Student: The target is a DUF2630 family protein from Nocardioides: MTWSETKRRWHIMREIEDLFVADPTATLPWNDELAELFGDRDHLVTALRYRWQLTRQAQLDTDSPEPAWDEQRVRVEKRTQTMLRILDRAATEEQGGHRAVA

The starting design is a 91-residue minibinder: SGAYKKLLARIGEAIDVIILLIASLAAEKPTKELSSFQARFKAHISRYYNLKFRIEEADPEERAKLVVQLQELAKKNAKLTDELHEYVAAN

Where do they meet?

Tutor: On a mostly helical site. Binder helix 1 lies against the target's Trp3, Thr6, Trp10, Met13, Tyr50 and Leu54, with a salt bridge to its Arg51. Helix 2 covers the target's Thr55, Ala58, Gln59, Trp69 and Gln72, while helix 3 reaches its Trp3. All structures and binding outcomes here are computational estimates, not measurements.

Student: What does changing the binder's isoleucine 19 to glutamate do in helix 1?

Tutor: That variant is predicted to bind far more weakly. Ile19 rests against target Leu54, whereas the glutamate variant cannot be placed reliably. A charge probably suits this hydrophobic spot poorly. The start remains the running best.

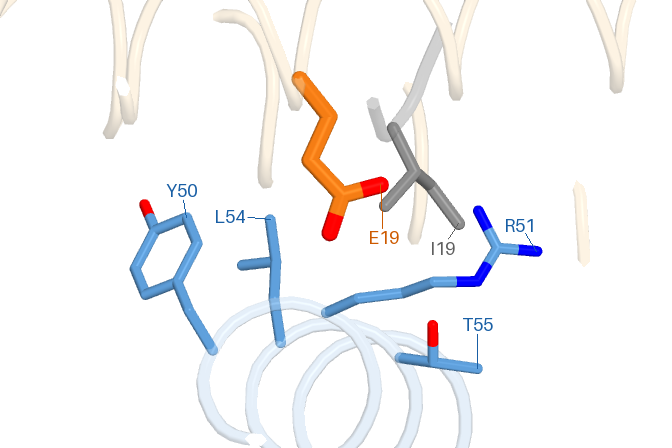
Isoleucine 19 to glutamate, with the old side chain gray, the new one orange, and target Tyr50, Arg51, Leu54 and Thr55 blue. The close-ups each come from a single predicted structure, whose polar contacts are dashed; the text counts only contacts that most of the models share.

Student: And glutamate 28 to valine, further along that helix?

Tutor: It ranks worse and is dropped. Glu28 only grazes target Met1, and the variant's position on the target is uncertain, so the contacts don't explain the loss.

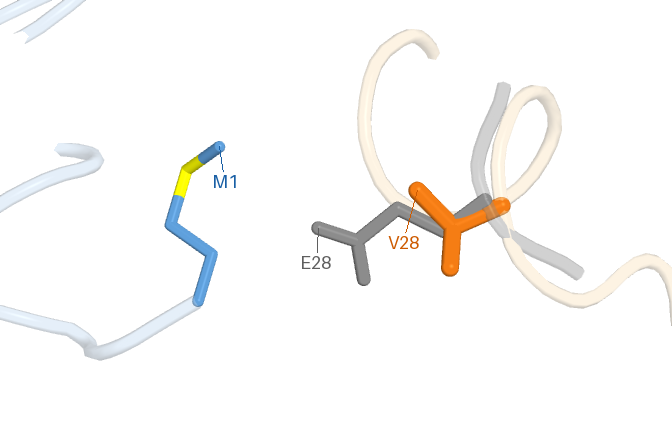
Glutamate 28 to valine near target Met1, with the variant overlaid on the earlier design's pose.

Student: What about leucine 21 to tyrosine, also in helix 1?

Tutor: This swap is expected to enhance affinity greatly, and it gives the new running best. Tyr21 keeps leucine's contacts with target Trp3 and Thr6 and adds Thr2. Elsewhere, binder Arg54 now meets target Trp69. The broad aromatic ring plausibly covers the beginning of the target chain more fully.

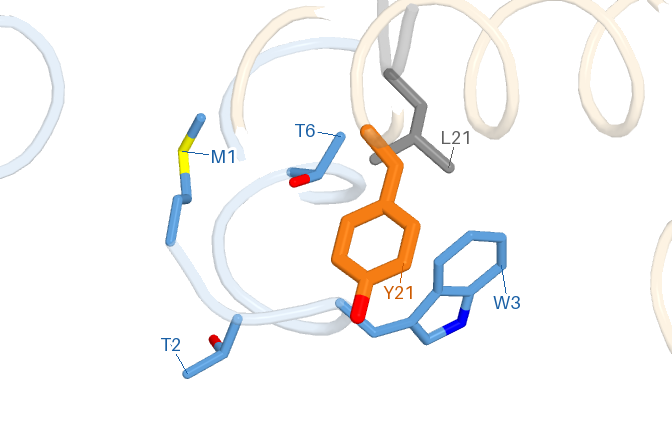
Leucine 21 to tyrosine, beside target Met1, Thr2, Trp3 and Thr6.

Student: With Tyr21 in place, how does nearby isoleucine 18 to tryptophan fare?

Tutor: By the model, it is far less likely to bind, so Ile18 stays. Either residue touches target Trp3, but other contacts shift. Binder Lys42 trades target Leu54 for Asp61, binder Leu20 trades target Met13 for Arg51, and binder Ile45 loses target Ala58. The bulky ring may nudge the whole binder out of position.

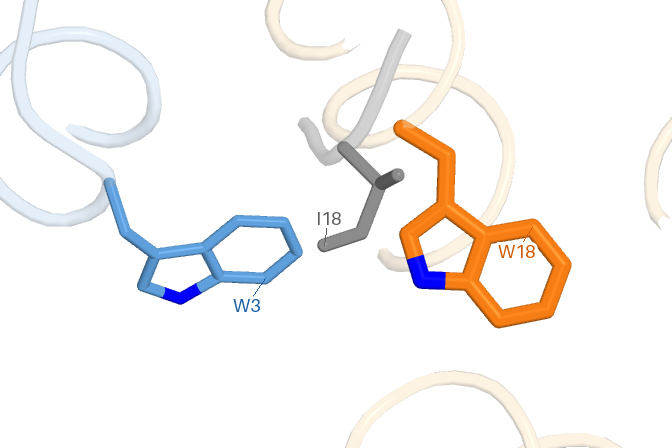
Isoleucine 18 to tryptophan, beside target Trp3.

Student: In helix 2, what comes of phenylalanine 53 to tyrosine?

Tutor: Predicted binding is about the same. The ring still lies against target Trp69 and Gln72, and the added hydroxyl allows hydrogen bonds to target Gln59 and Gln72, while binder Arg54 loses Trp69. The new bonds may only repay the cost of taking polar groups out of water. Phe53 stays.

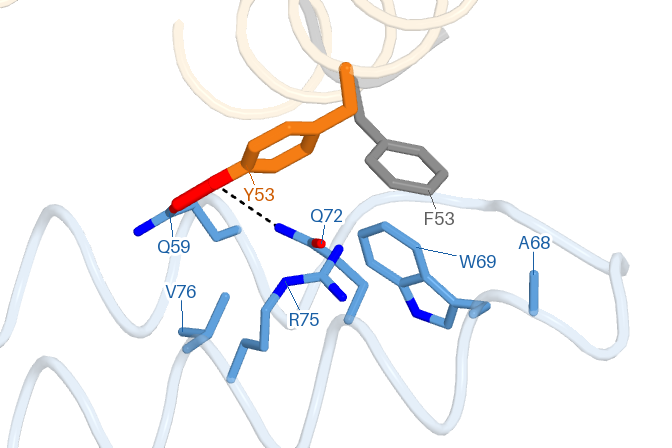
Phenylalanine 53 to tyrosine, among target residues including Gln59, Trp69 and Gln72.

Student: And tyrosine 49 to arginine, a turn away?

Tutor: That ranks far worse and is set aside. Tyr49 sits against target Thr55, Ala58 and Gln59, whereas arginine merely brushes Thr55, Gln59 and Trp69. Binder Arg54 also loses its Trp69 contact. A flexible, charged chain seems a poor substitute for the ring's flat surface.

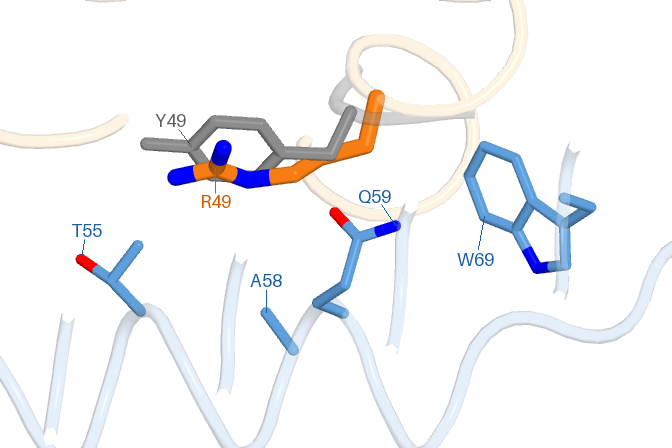
Tyrosine 49 to arginine, with target Thr55, Ala58, Gln59 and Trp69.

Student: What about glutamine 38 to arginine, earlier in helix 2?

Tutor: The ranking hardly moves, and Gln38 stays. Both side chains only skim target Tyr50, so this position probably contributes little.

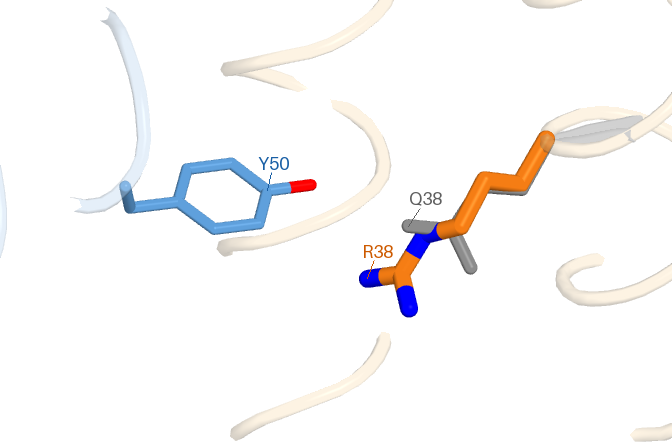
Glutamine 38 to arginine, near target Tyr50.

Student: Back in helix 1, how does isoleucine 18 to alanine fare?

Tutor: It is predicted to bind more tightly, so Ala18 joins Tyr21 in the running best. Alanine still touches target Trp3, while binder Val17 gains target Thr6 and binder Thr81, in helix 3, gains Trp3. A lone methyl group may let the target settle closer to the surrounding residues.

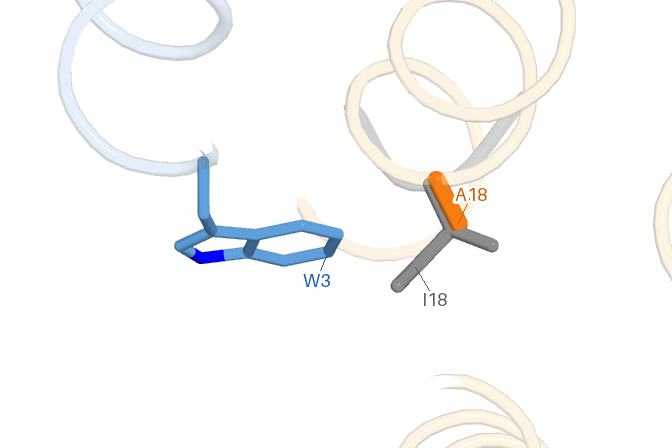
Isoleucine 18 to alanine, beside target Trp3.

Student: From there, what does alanine 18 to leucine do?

Tutor: It is expected to reduce affinity sharply, and Ala18 stays. Leucine also touches target Trp3, but the contacts just gained by binder Val17 and Thr81 disappear. A new hydrogen bond from binder Glu28 to the backbone of target Met1 apparently cannot compensate. Leucine probably crowds Trp3.

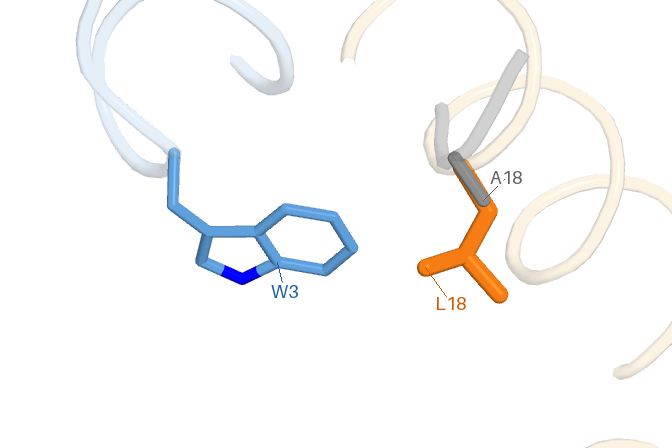
Alanine 18 to leucine, beside target Trp3.

Student: How about serine 46 to threonine, in helix 2?

Tutor: It ranks about level with the running best and is not kept. Serine lightly touches target Ala58 and Asp61, and threonine sits more firmly against Asp61, but the extra methyl group brings no evident benefit.

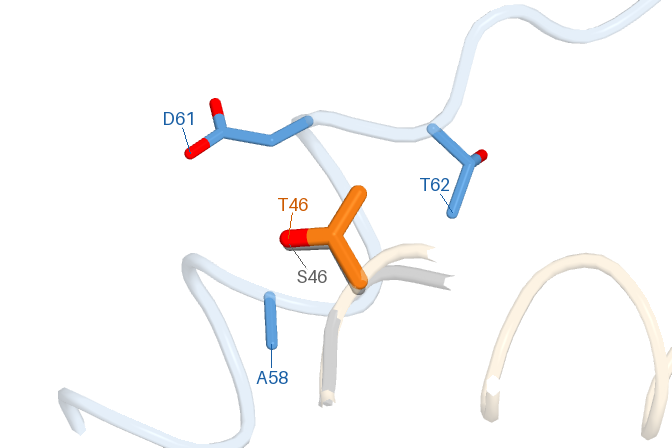
Serine 46 to threonine, with target Ala58, Asp61 and Thr62.

Student: And lysine 42 to glutamine, on the same helix?

Tutor: Expected affinity is essentially unchanged, so Lys42 stays. Lysine leans on target Leu54, presumably through its hydrocarbon stretch, while glutamine scarcely reaches it. That particular contact seems dispensable.

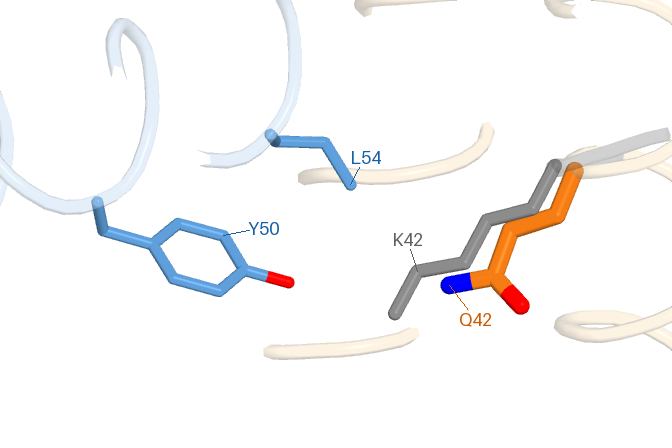
Lysine 42 to glutamine, near target Tyr50 and Leu54.

Student: What if helix 1 takes leucine 20 to phenylalanine and tyrosine 21 to glutamine together?

Tutor: The pair is predicted to bind more weakly and is dropped. Phe20 keeps target Trp10, Met13 and Tyr50 and adds Arg51 and Leu54. Gln21 keeps target Trp3 and Thr6, and hydrogen-bonds to Thr6 and the Met1 backbone, but loses Thr2. Binder Val17 loses Thr6, and binder Leu84 replaces Thr81 against Trp3. Removing the tyrosine ring may be the cost, though the two swaps cannot be judged separately.

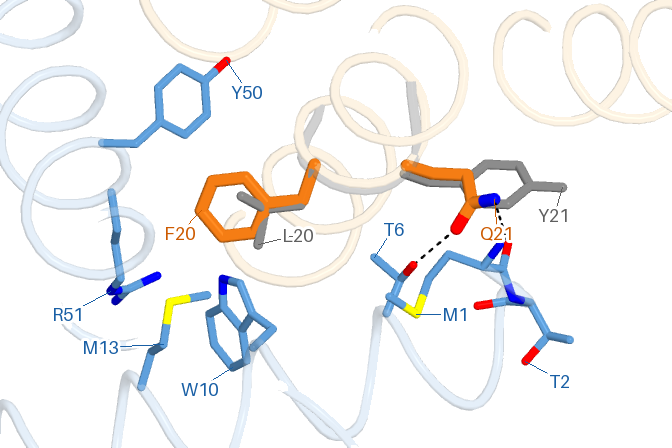
Leucine 20 to phenylalanine and tyrosine 21 to glutamine, with target Met1, Thr2, Thr6, Trp10, Met13, Tyr50 and Arg51.

Student: What happens with alanine 18 to methionine?

Tutor: The model makes it less likely to bind, so Ala18 stays. Methionine maintains the contact with target Trp3, but binder Thr81 loses that ring and binder Ala23 loses target Tyr50. This again suggests limited room. Methionine's flexibility might explain why it costs less than branched leucine.

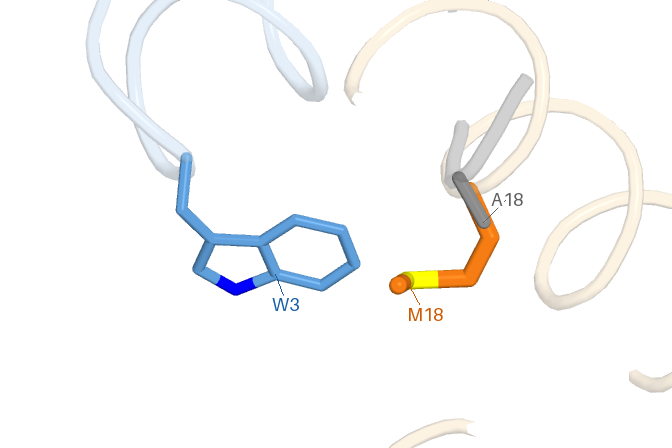
Alanine 18 to methionine, beside target Trp3.

Student: And histidine 85 to glutamine, in helix 3?

Tutor: There is little difference in rank, and His85 stays. Histidine rests on target Trp3 and glutamine only grazes it, which suggests that a ring is not essential here.

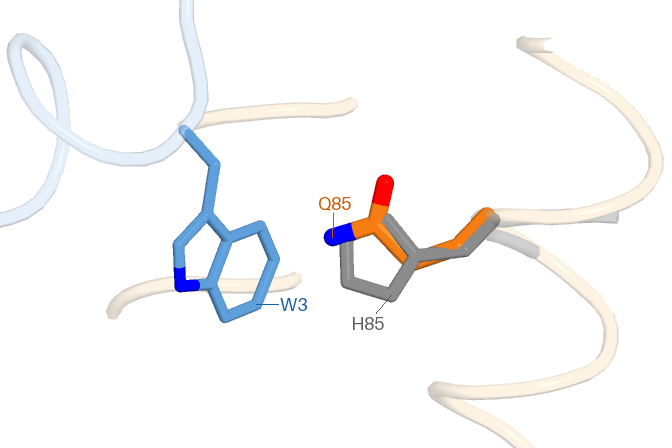
Histidine 85 to glutamine, beside target Trp3.

Student: What about aspartate 16 to glutamate in helix 1, together with isoleucine 45 to leucine in helix 2?

Tutor: This variant is predicted to bind more tightly and becomes the running best. Like aspartate, Glu16 lies against target Trp10, hydrogen-bonds to it and forms a salt bridge with target Arg51. Leu45 keeps target Ala58 and adds Leu54. The longer acid may reach its partners more comfortably, or leucine may fit the hydrophobic patch better, but neither swap can be credited alone.

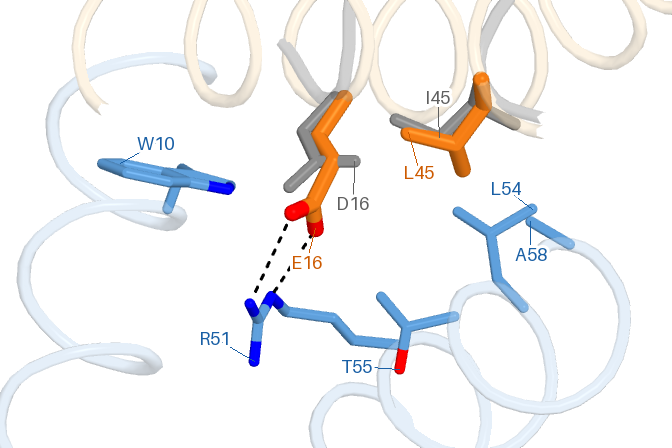
Aspartate 16 to glutamate and isoleucine 45 to leucine, with target Trp10, Arg51, Leu54, Thr55 and Ala58.

Student: On that design, how does lysine 42 to isoleucine fare?

Tutor: It is about as likely to bind, by the model, so Lys42 remains. Both residues contact target Leu54, and a fully hydrophobic side chain seems to add nothing there.

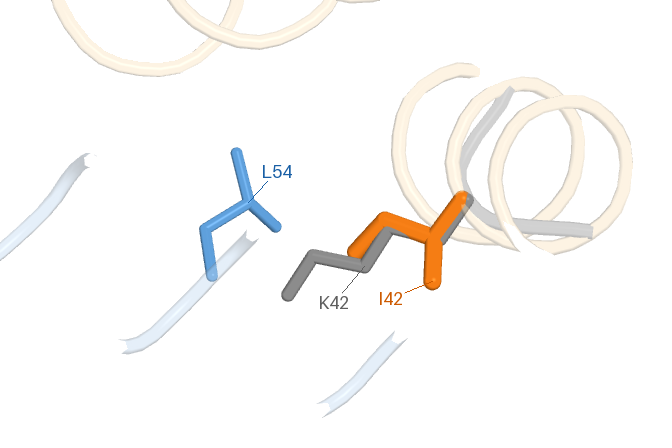
Lysine 42 to isoleucine, beside target Leu54.

Student: And isoleucine 19 to leucine with glutamate 28 to arginine, both in helix 1?

Tutor: Predicted affinity holds roughly steady, and neither is carried forward. Leu19 preserves the hydrophobic contact with target Leu54, while Arg28 gives up a faint touch on target Met1 and finds no lasting partner. Binder Leu20 gains target Met13 as binder Leu45 loses Leu54, so small effects may cancel.

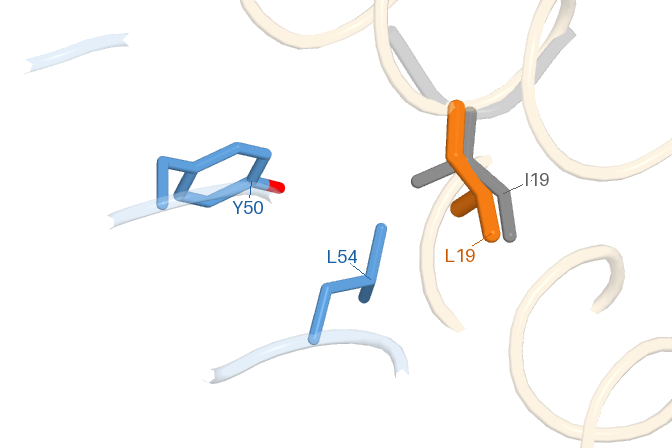
Isoleucine 19 to leucine, near target Tyr50 and Leu54.

Student: Which design is best overall?

Tutor: The one carrying Glu16, Ala18, Tyr21 and Leu45. It ranks far better than the start, and its interface is predicted with confidence. Its sequence is: SGAYKKLLARIGEAIEVAILYIASLAAEKPTKELSSFQARFKAHLSRYYNLKFRIEEADPEERAKLVVQLQELAKKNAKLTDELHEYVAAN

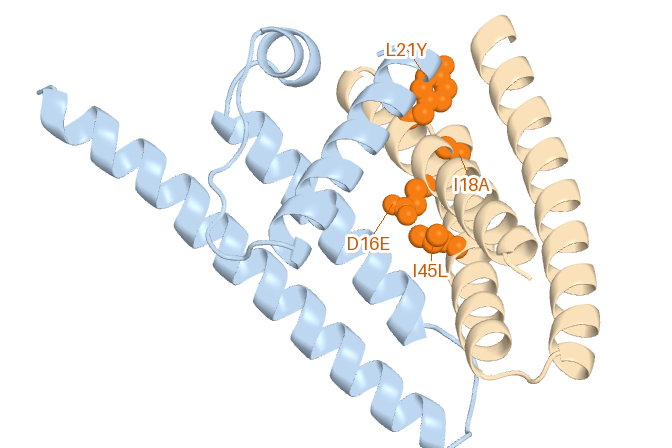
The whole final complex, with the target pale blue, the binder pale orange, and side chains that differ from the start as orange spheres.

Student: So what does this target want from a binder?

Tutor: In helix 1, the predictions favor tyrosine at 21 to cover target Thr2, Trp3 and Thr6, with a small alanine at 18 beside Trp3. They favor a branched hydrophobic residue at 19 against target Leu54. Binder Val17 and Leu20 cover target Trp10, and an acid at 16 links that ring and target Arg51.

In helix 2, they favor tyrosine at 49 across target Thr55, Ala58 and Gln59, and accept phenylalanine or tyrosine at 53 against target Trp69. Leucine at 45 is favored in combination with glutamate at 16. Binder positions 38, 42, 46 and 85 tolerate the swaps tried without gaining from them.

The predictions argue against glutamate at 19, arginine at 49, larger side chains at 18, valine at 28, and Phe20 paired with Gln21. Extra hydrogen bonds do not reliably lift the ranking, and what seems to matter more is how well each side chain fits the space available.